Client: The target is UPF0102 protein Cla_1413 from Campylobacter lari.

Target sequence: MALSQYLFGIKGEDIACEYLKNKDFEILERNFHSKFGEIDIIAKKDKILHFIEVKSTQGNYEVAYRLDGKKYNKIIKTIEYYFMKHKSNENFQLDLLCVYKDDIKLLENISY

Starting binder: QEEDEDDDEDEEEAVEEFKELIRDYLELLEMQIESYKNSDDPEEGMVHLINFIIRFFKFLKRQMPKNPGGIFLRAFLSLFGGGDDDDDDDRRRR

Predicted structure:
Amino acid sequence: MALSQYLFGIKGEDIACEYLKNKDFEILERNFHSKFGEIDIIAKKDKILHFIEVKSTQGNYEVAYRLDGKKYNKIIKTIEYYFMKHKSNENFQLDLLCVYKDDIKLLENISY
Amino acid sequence: QEEDEDDDEDEEEAVEEFKELIRDYLELLEMQIESYKNSDDPEEGMVHLINFIIRFFKFLKRQMPKNPGGIFLRAFLSLFGGGDDDDDDDRRRR
């Protein structure tokens, strides 16, 4: 049980990265951390910078809960920190990538 | 005319959360200014700073309540409107 839970956690984010690579995303960073929060995956496609939050769900496809407002605010502040650290001015969007047992769904350009 | 005490506590909590958010953005602004001052490319540095400021005001616009109650608006006016309670008291004494 402990090993399978550990492998599940690693598998979820690794599955997300492989999905993104297969969709022609270039993975720039993983687990970007700031004092304000963290971002799971930072990727680029078609000159657009994607800040991606990965959410694993046990079969509930209703991601209508999106990001709660406090989590969203932490991510937005961390995005600003990323732009400061990397001196980036690229067009960007915040995405939610949902990893289900048998499916993966990318919800692009989410908002609170 | 009895005001709900629970409403006052909820409003104070929301005001404090909004103030903390603004303080974090001001810290980010300070970091952006320091990065600009240390930049080998001042023109690019200024573009980064301007874009941060624009995103900050867009963020504030999205955070301002569209609902009755206006908790974010009251916190925003408390921080930026110059209508601080202390300032209002001073004006009355003049």

Consultant: All structures and binding changes here are computed predictions, not measurements.

Client: Binder L28 touches target F36, K77, E80 and Y81, M31 touches target Y81 and M84, and R62 touches target Y112. Does binding get worse or better with L28→V, M31→V and R62→Q?

Consultant: Much worse, the prediction says. No reliable bound arrangement emerges. The shorter valines may leave gaps, but the three mutations can't be judged separately.

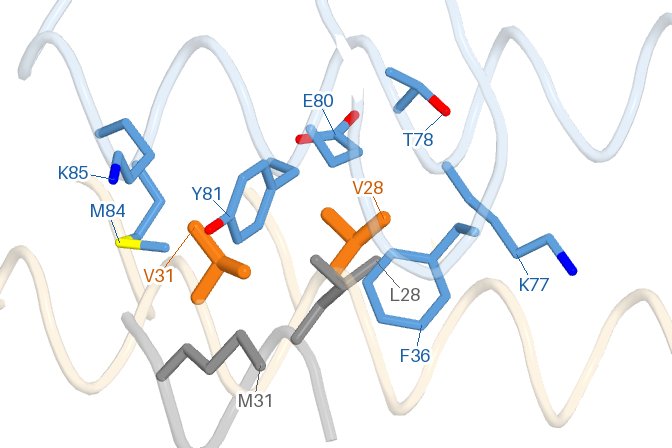
L28→V and M31→V overlaid on the earlier pose near target F36, Y81 and M84, with old side chains gray, new ones orange and target residues blue. Throughout, dashed lines are the polar contacts of just the one model drawn; the text follows the consensus of the predictions, so the two can differ.

Client: Does L28→Q alone, at that same helix 1 site, bind less or more avidly?

Consultant: Far less avidly, as modelled, again without a dependable pose. A polar amide probably suits the target's aromatic F36 and Y81 poorly.

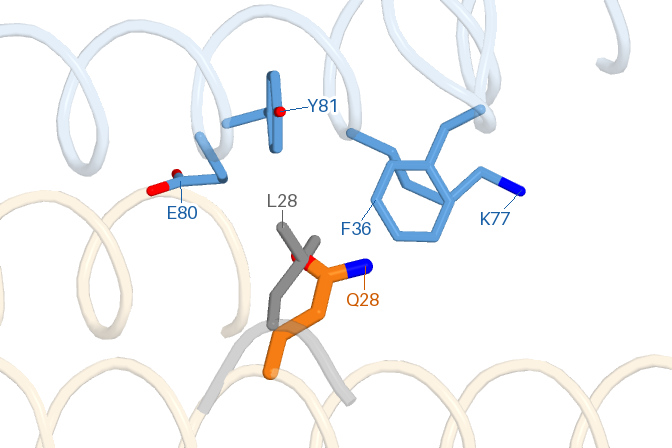
L28→Q overlaid on the earlier pose near target F36, K77, E80 and Y81.

Client: Binder E17 pairs with target K70, Q32 touches target M84, and H48 hydrogen-bonds to the target's K87–N89 loop. Do E17→M, Q32→E and H48→Y disrupt association?

Consultant: Yes, severely, in the prediction, leaving the pose uncertain. Losing a salt bridge or crowding the loop could contribute, though neither is isolated.

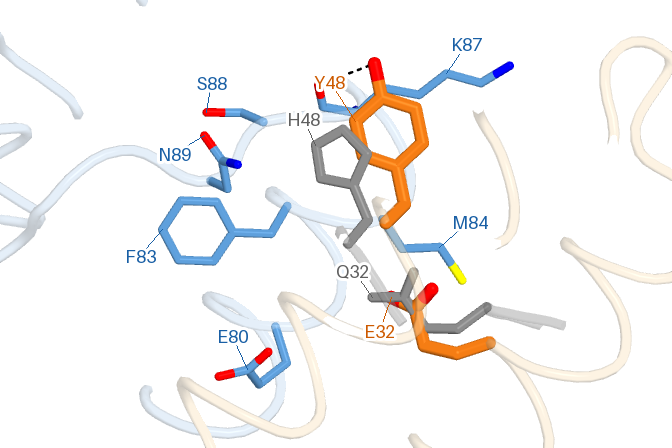
H48→Y and Q32→E near target M84, K87, S88 and N89.

Client: What's the likely effect of L21→D, where helix 1 lies against target N73 and K77?

Consultant: A predicted gain in binding. The aspartate hydrogen-bonds to N73 and forms a salt bridge with K77, so these polar neighbors apparently prefer a carboxylate to leucine. This mutant becomes the template, the design that further mutations build on.

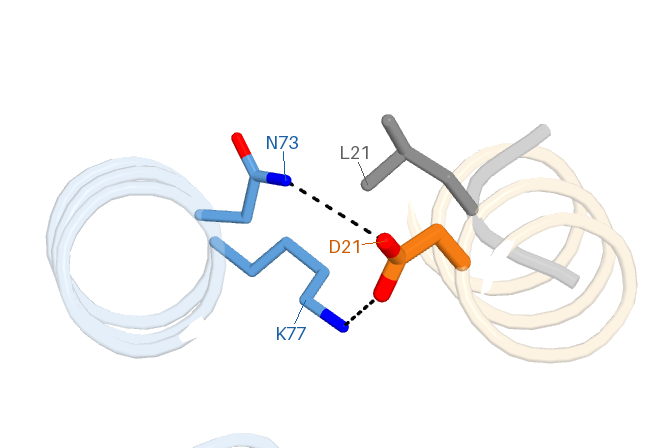
L21→D beside target N73 and K77.

Client: Estimate whether Q32→F, on helix 1 against target M84, improves, impairs or maintains binding.

Consultant: It's predicted to improve it. The ring reaches target E80 and F83 as well as M84, probably burying more nonpolar surface. F32 joins the template.

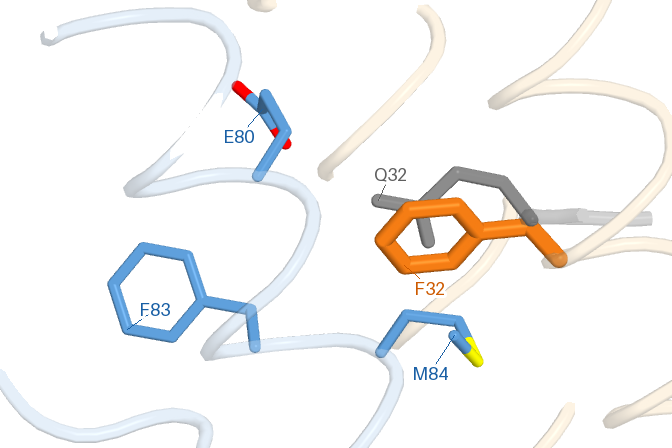
Q32→F beside target E80, F83 and M84.

Client: Binder N51 hydrogen-bonds to target N89, and F59 grazes target N73. Is binding worse or better with N51→E and F59→W, plus L28→M by target F36 and Y81?

Consultant: Worse, by prediction. E51 keeps its bond and W59 makes one to N73, but M28 misses Y81, and binder F32 loses target E80 and F83. Poorer packing may outweigh the added bond.

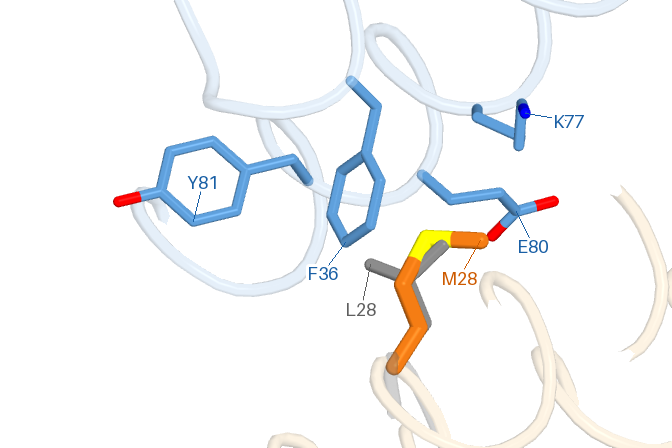
L28→M near target F36, K77, E80 and Y81.

Client: Binder D89, in helix 4, has no lasting target contact. Does D89→E bind less or more avidly than the template?

Consultant: About equally, as computed. Glutamate keeps the charge and also stays clear of the target. The template keeps D89.

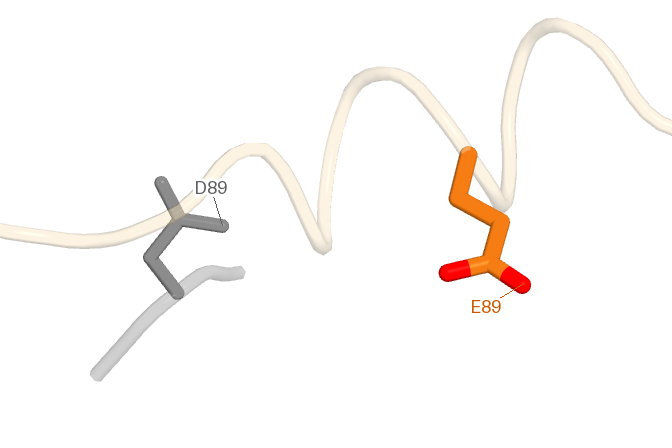
D89→E with the old binder overlaid on the new pose and no target residue nearby.

Client: E44, on helix 2, only brushes target K87 and N89. Does E44→W disrupt association?

Consultant: No, predicted association is essentially unaffected. Tryptophan contacts target M84, K87 and S88 and makes a backbone hydrogen bond with N89, while binder F32 loses target E80 and F83. Gains and losses may cancel, and the template stays.

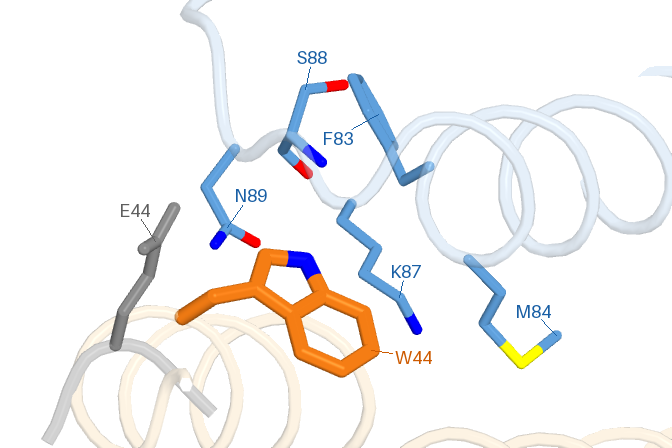
E44→W near target M84, K87, S88 and N89.

Client: What's the likely effect of Y25→K, where helix 1 rests against target K77?

Consultant: A predicted loss in binding. The lysine gives up that contact and only skims target I76. Tyrosine probably fits better against K77's hydrocarbon stem, and avoids pairing like charges.

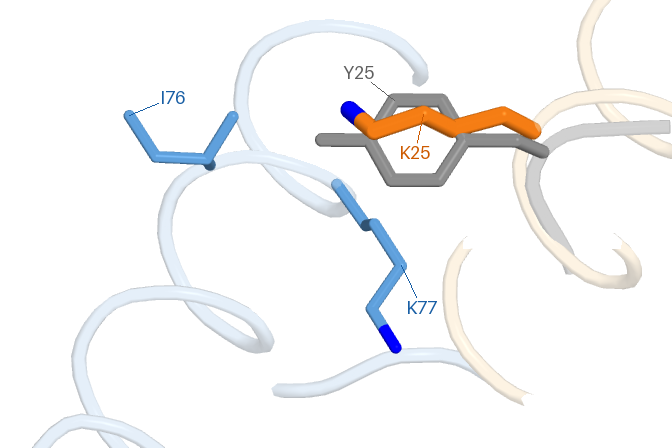
Y25→K near target I76 and K77.

Client: Binder D24 touches target F36 and pairs with K77, F32 covers target E80, F83 and M84, and Q63 grazes target N73. How do D24→E, F32→N and Q63→M affect binding?

Consultant: They're expected to impair it. E24 keeps its contacts, M63 has no steady ones, and N32 retains only M84. Losing the ring is a plausible cause, given the earlier Q32→F result.

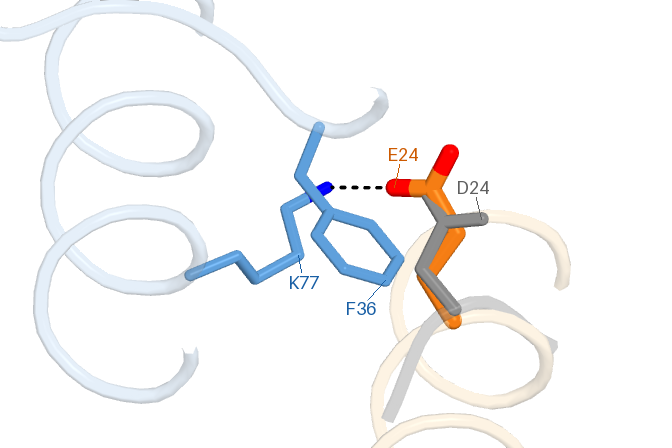
D24→E beside target F36 and K77.

Client: R55, on helix 2, forms a salt bridge with target E80 and touches F83 and F92. Is binding worse or better with R55→K?

Consultant: Worse, according to the prediction. Lysine keeps the salt bridge but loses both target rings, and binder F32 also loses F83. Arginine's broad, flat tip seems to supply packing as well as charge.

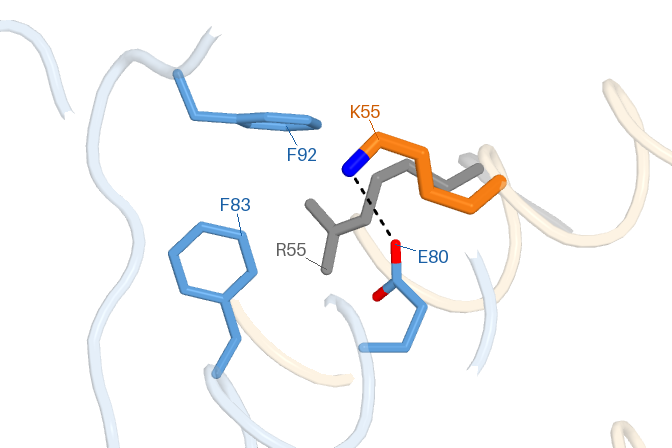
R55→K near target E80, F83 and F92.

Client: Binder S35 lightly touches target M84 and K87. Does S35→Q, with F32→M at the target's F83–M84 patch and H48→S at its K87–N89 loop, bind less or more avidly?

Consultant: Less avidly, as modelled. Q35 hydrogen-bonds to the M84 backbone, but M32 and S48 hardly reach the target, and binder N51 loses its bond to target N89. One new bond probably can't replace two rings.

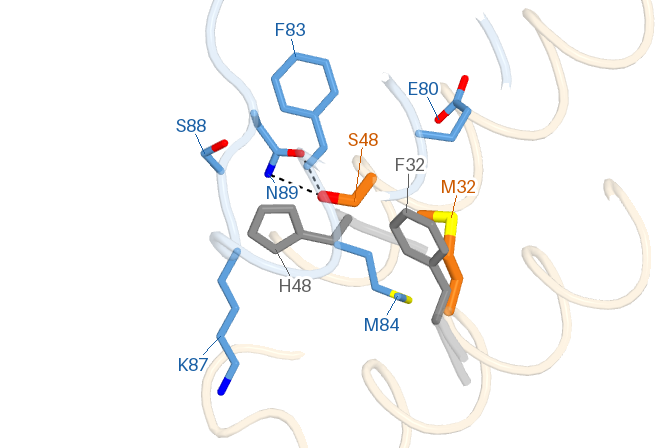
H48→S and F32→M near target F83, M84, K87 and N89.

Client: R62, on helix 2, touches target Y72 and Y112. Does R62→G disrupt association?

Consultant: No, computed association is about the same. Both contacts vanish, suggesting that they contribute little. The template keeps R62.

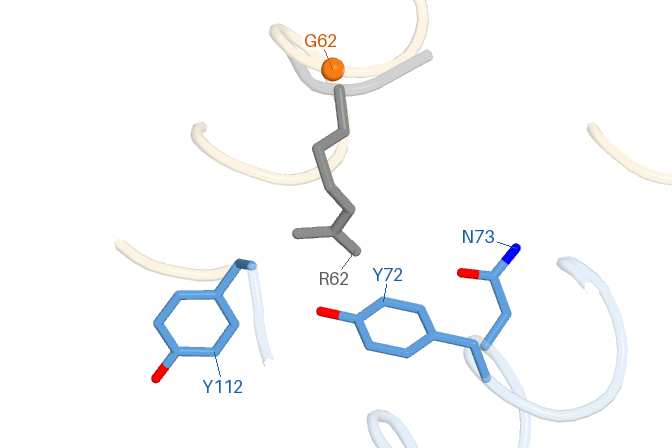
R62→G near target Y72, N73 and Y112.

Client: Binder Y25 touches target K77, F52 touches target E80, and Q63 grazes target N73. What's the likely effect of Y25→W, F52→L and Q63→Y?

Consultant: A predicted loss in binding. W25 spreads over target I76, K77 and E80, while L52 and Y63 keep the old contacts. Binder F32, however, loses all three of its partners, so the combination may dislodge it.

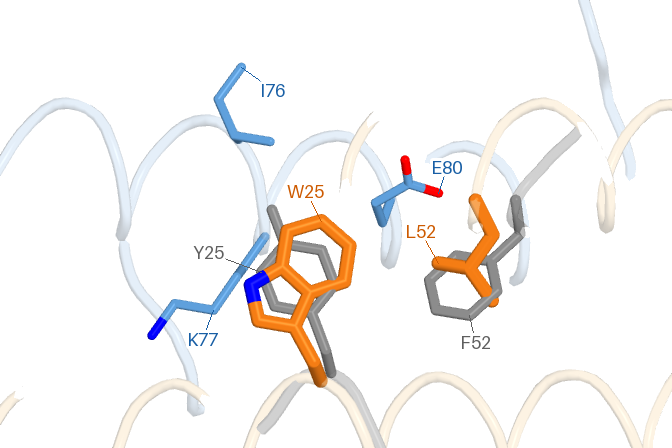
Y25→W and F52→L near target I76, K77 and E80.

Client: Estimate whether L28→F, amid target F36, K77, E80 and Y81, improves, impairs or maintains binding.

Consultant: It's predicted to impair it greatly. The ring touches the same four residues, but binder E27, F32 and H48 each lose an interaction. Since valine, glutamine and methionine also appear in poorer mutants, the site seems to need leucine's shape as well as its hydrophobicity.

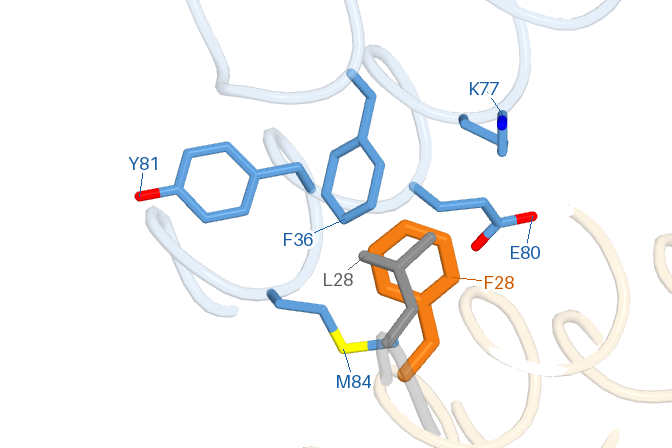
L28→F among target F36, K77, E80 and Y81.

Client: Binder D10 has no steady contact, S35 skims target M84 and K87, and E44 skims target K87 and N89. Is binding worse or better with D10→E, S35→N and E44→K?

Consultant: Better, the prediction says. N35 hydrogen-bonds to the M84 backbone and lies against K87, and binder H48 shifts its backbone bond from target K87 to F83. E10 and K44 add no contacts. The amide is a plausible contributor, but it isn't isolated. All three enter the template.

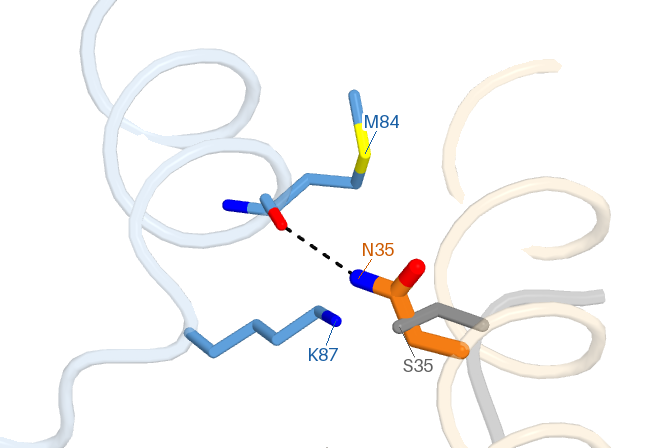
S35→N beside target M84 and K87.

Client: Binder G70 in a loop, L73 in helix 3 and D89 in helix 4 make no steady target contact. Does the mutant with G70→R, L73→R and D89→E bind less or more avidly?

Consultant: About equally, by prediction. The new side chains are also away from the interface, which probably explains it. None is kept.

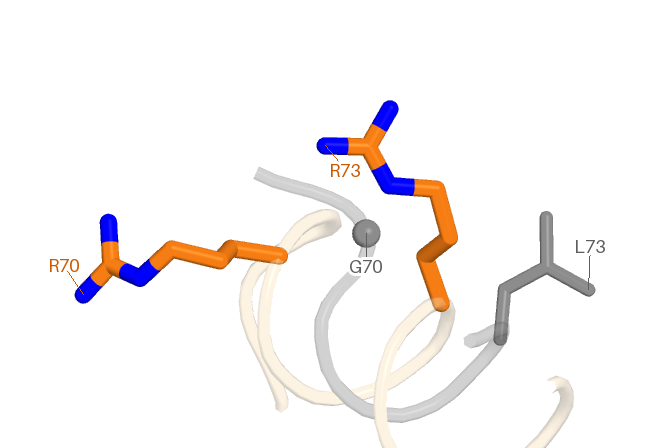
G70→R and L73→R with the old binder overlaid on the new pose and no target residue nearby.

Client: F52, on helix 2, lies against target E80. Does F52→I disrupt association?

Consultant: Yes, the predicted disruption is large. Isoleucine only brushes target E80 and M84, binder F32 loses target E80 and F83, and H48 loses its bond to F83. F32 also slips in the mutant containing L52, so the ring at 52 may brace its neighbors.

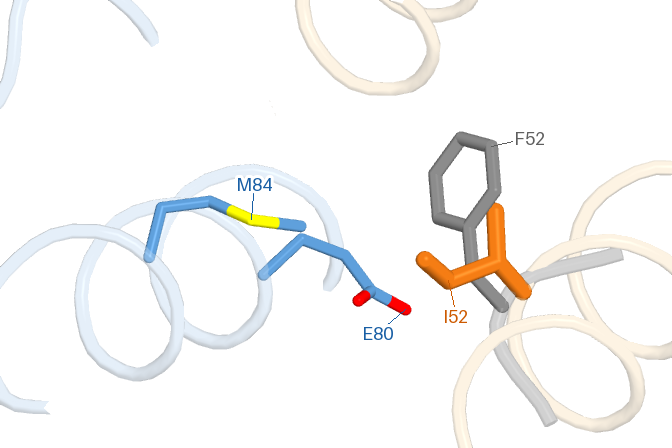
F52→I near target E80 and M84, with the old binder overlaid on the new pose.

Client: What's the likely effect of E2→P, in a binder loop with no lasting target contact?

Consultant: No real change in predicted binding. Proline also makes no steady contact, so the position probably matters little. The template stays.

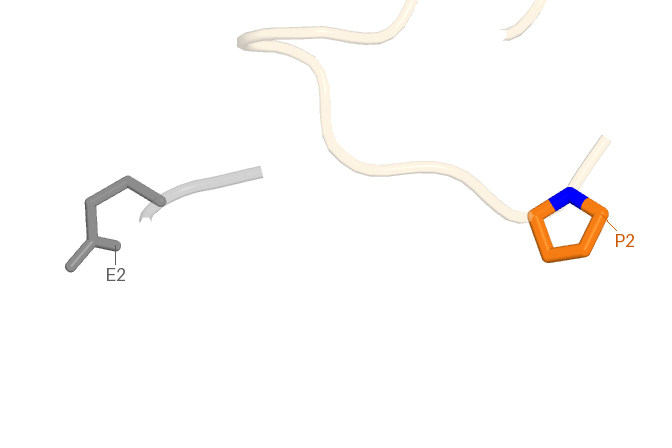
E2→P with the old binder overlaid on the new pose and no target residue nearby.

Client: Which design is best overall?

Consultant: The template carrying D10→E, L21→D, Q32→F, S35→N and E44→K. Its modelled interface is confident, and its predicted binding is far better than the starting design's.

Final sequence: QEEDEDDDEEEEEAVEEFKEDIRDYLELLEMFIENYKNSDDPEKGMVHLINFIIRFFKFLKRQMPKNPGGIFLRAFLSLFGGGDDDDDDDRRRR

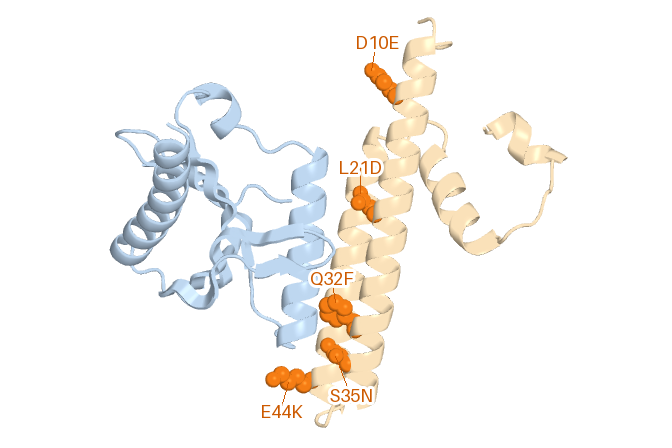
The final complex, with the target pale blue, the binder pale orange and side chains that differ from the start as orange spheres.

Client: What does this target want from a binder?

Consultant: The predictions favor close packing by binder helices 1 and 2 along the target helix spanning K70 to M84. That means leucine at binder position 28 by target F36 and Y81, phenylalanine at 32 over F83 and M84, tyrosine at 25 against K77, and phenylalanine at 52 by E80. Arginine at 55 both pairs with target E80 and reaches its F83 and F92.

Around that core, they favor aspartate at 21 for target N73 and K77. The best design also has acids at 17, 24 and 27 facing target lysines, and N35, H48 and N51 hydrogen-bonding along target F83 to N89, though their separate contributions are untested.

The predictions argue against replacing L28, giving up the rings at 32 or 52, and putting lysine at 25 or 55. Position 62 and sites away from the interface appear tolerant, and extra contacts seem to offer little when they displace existing packing.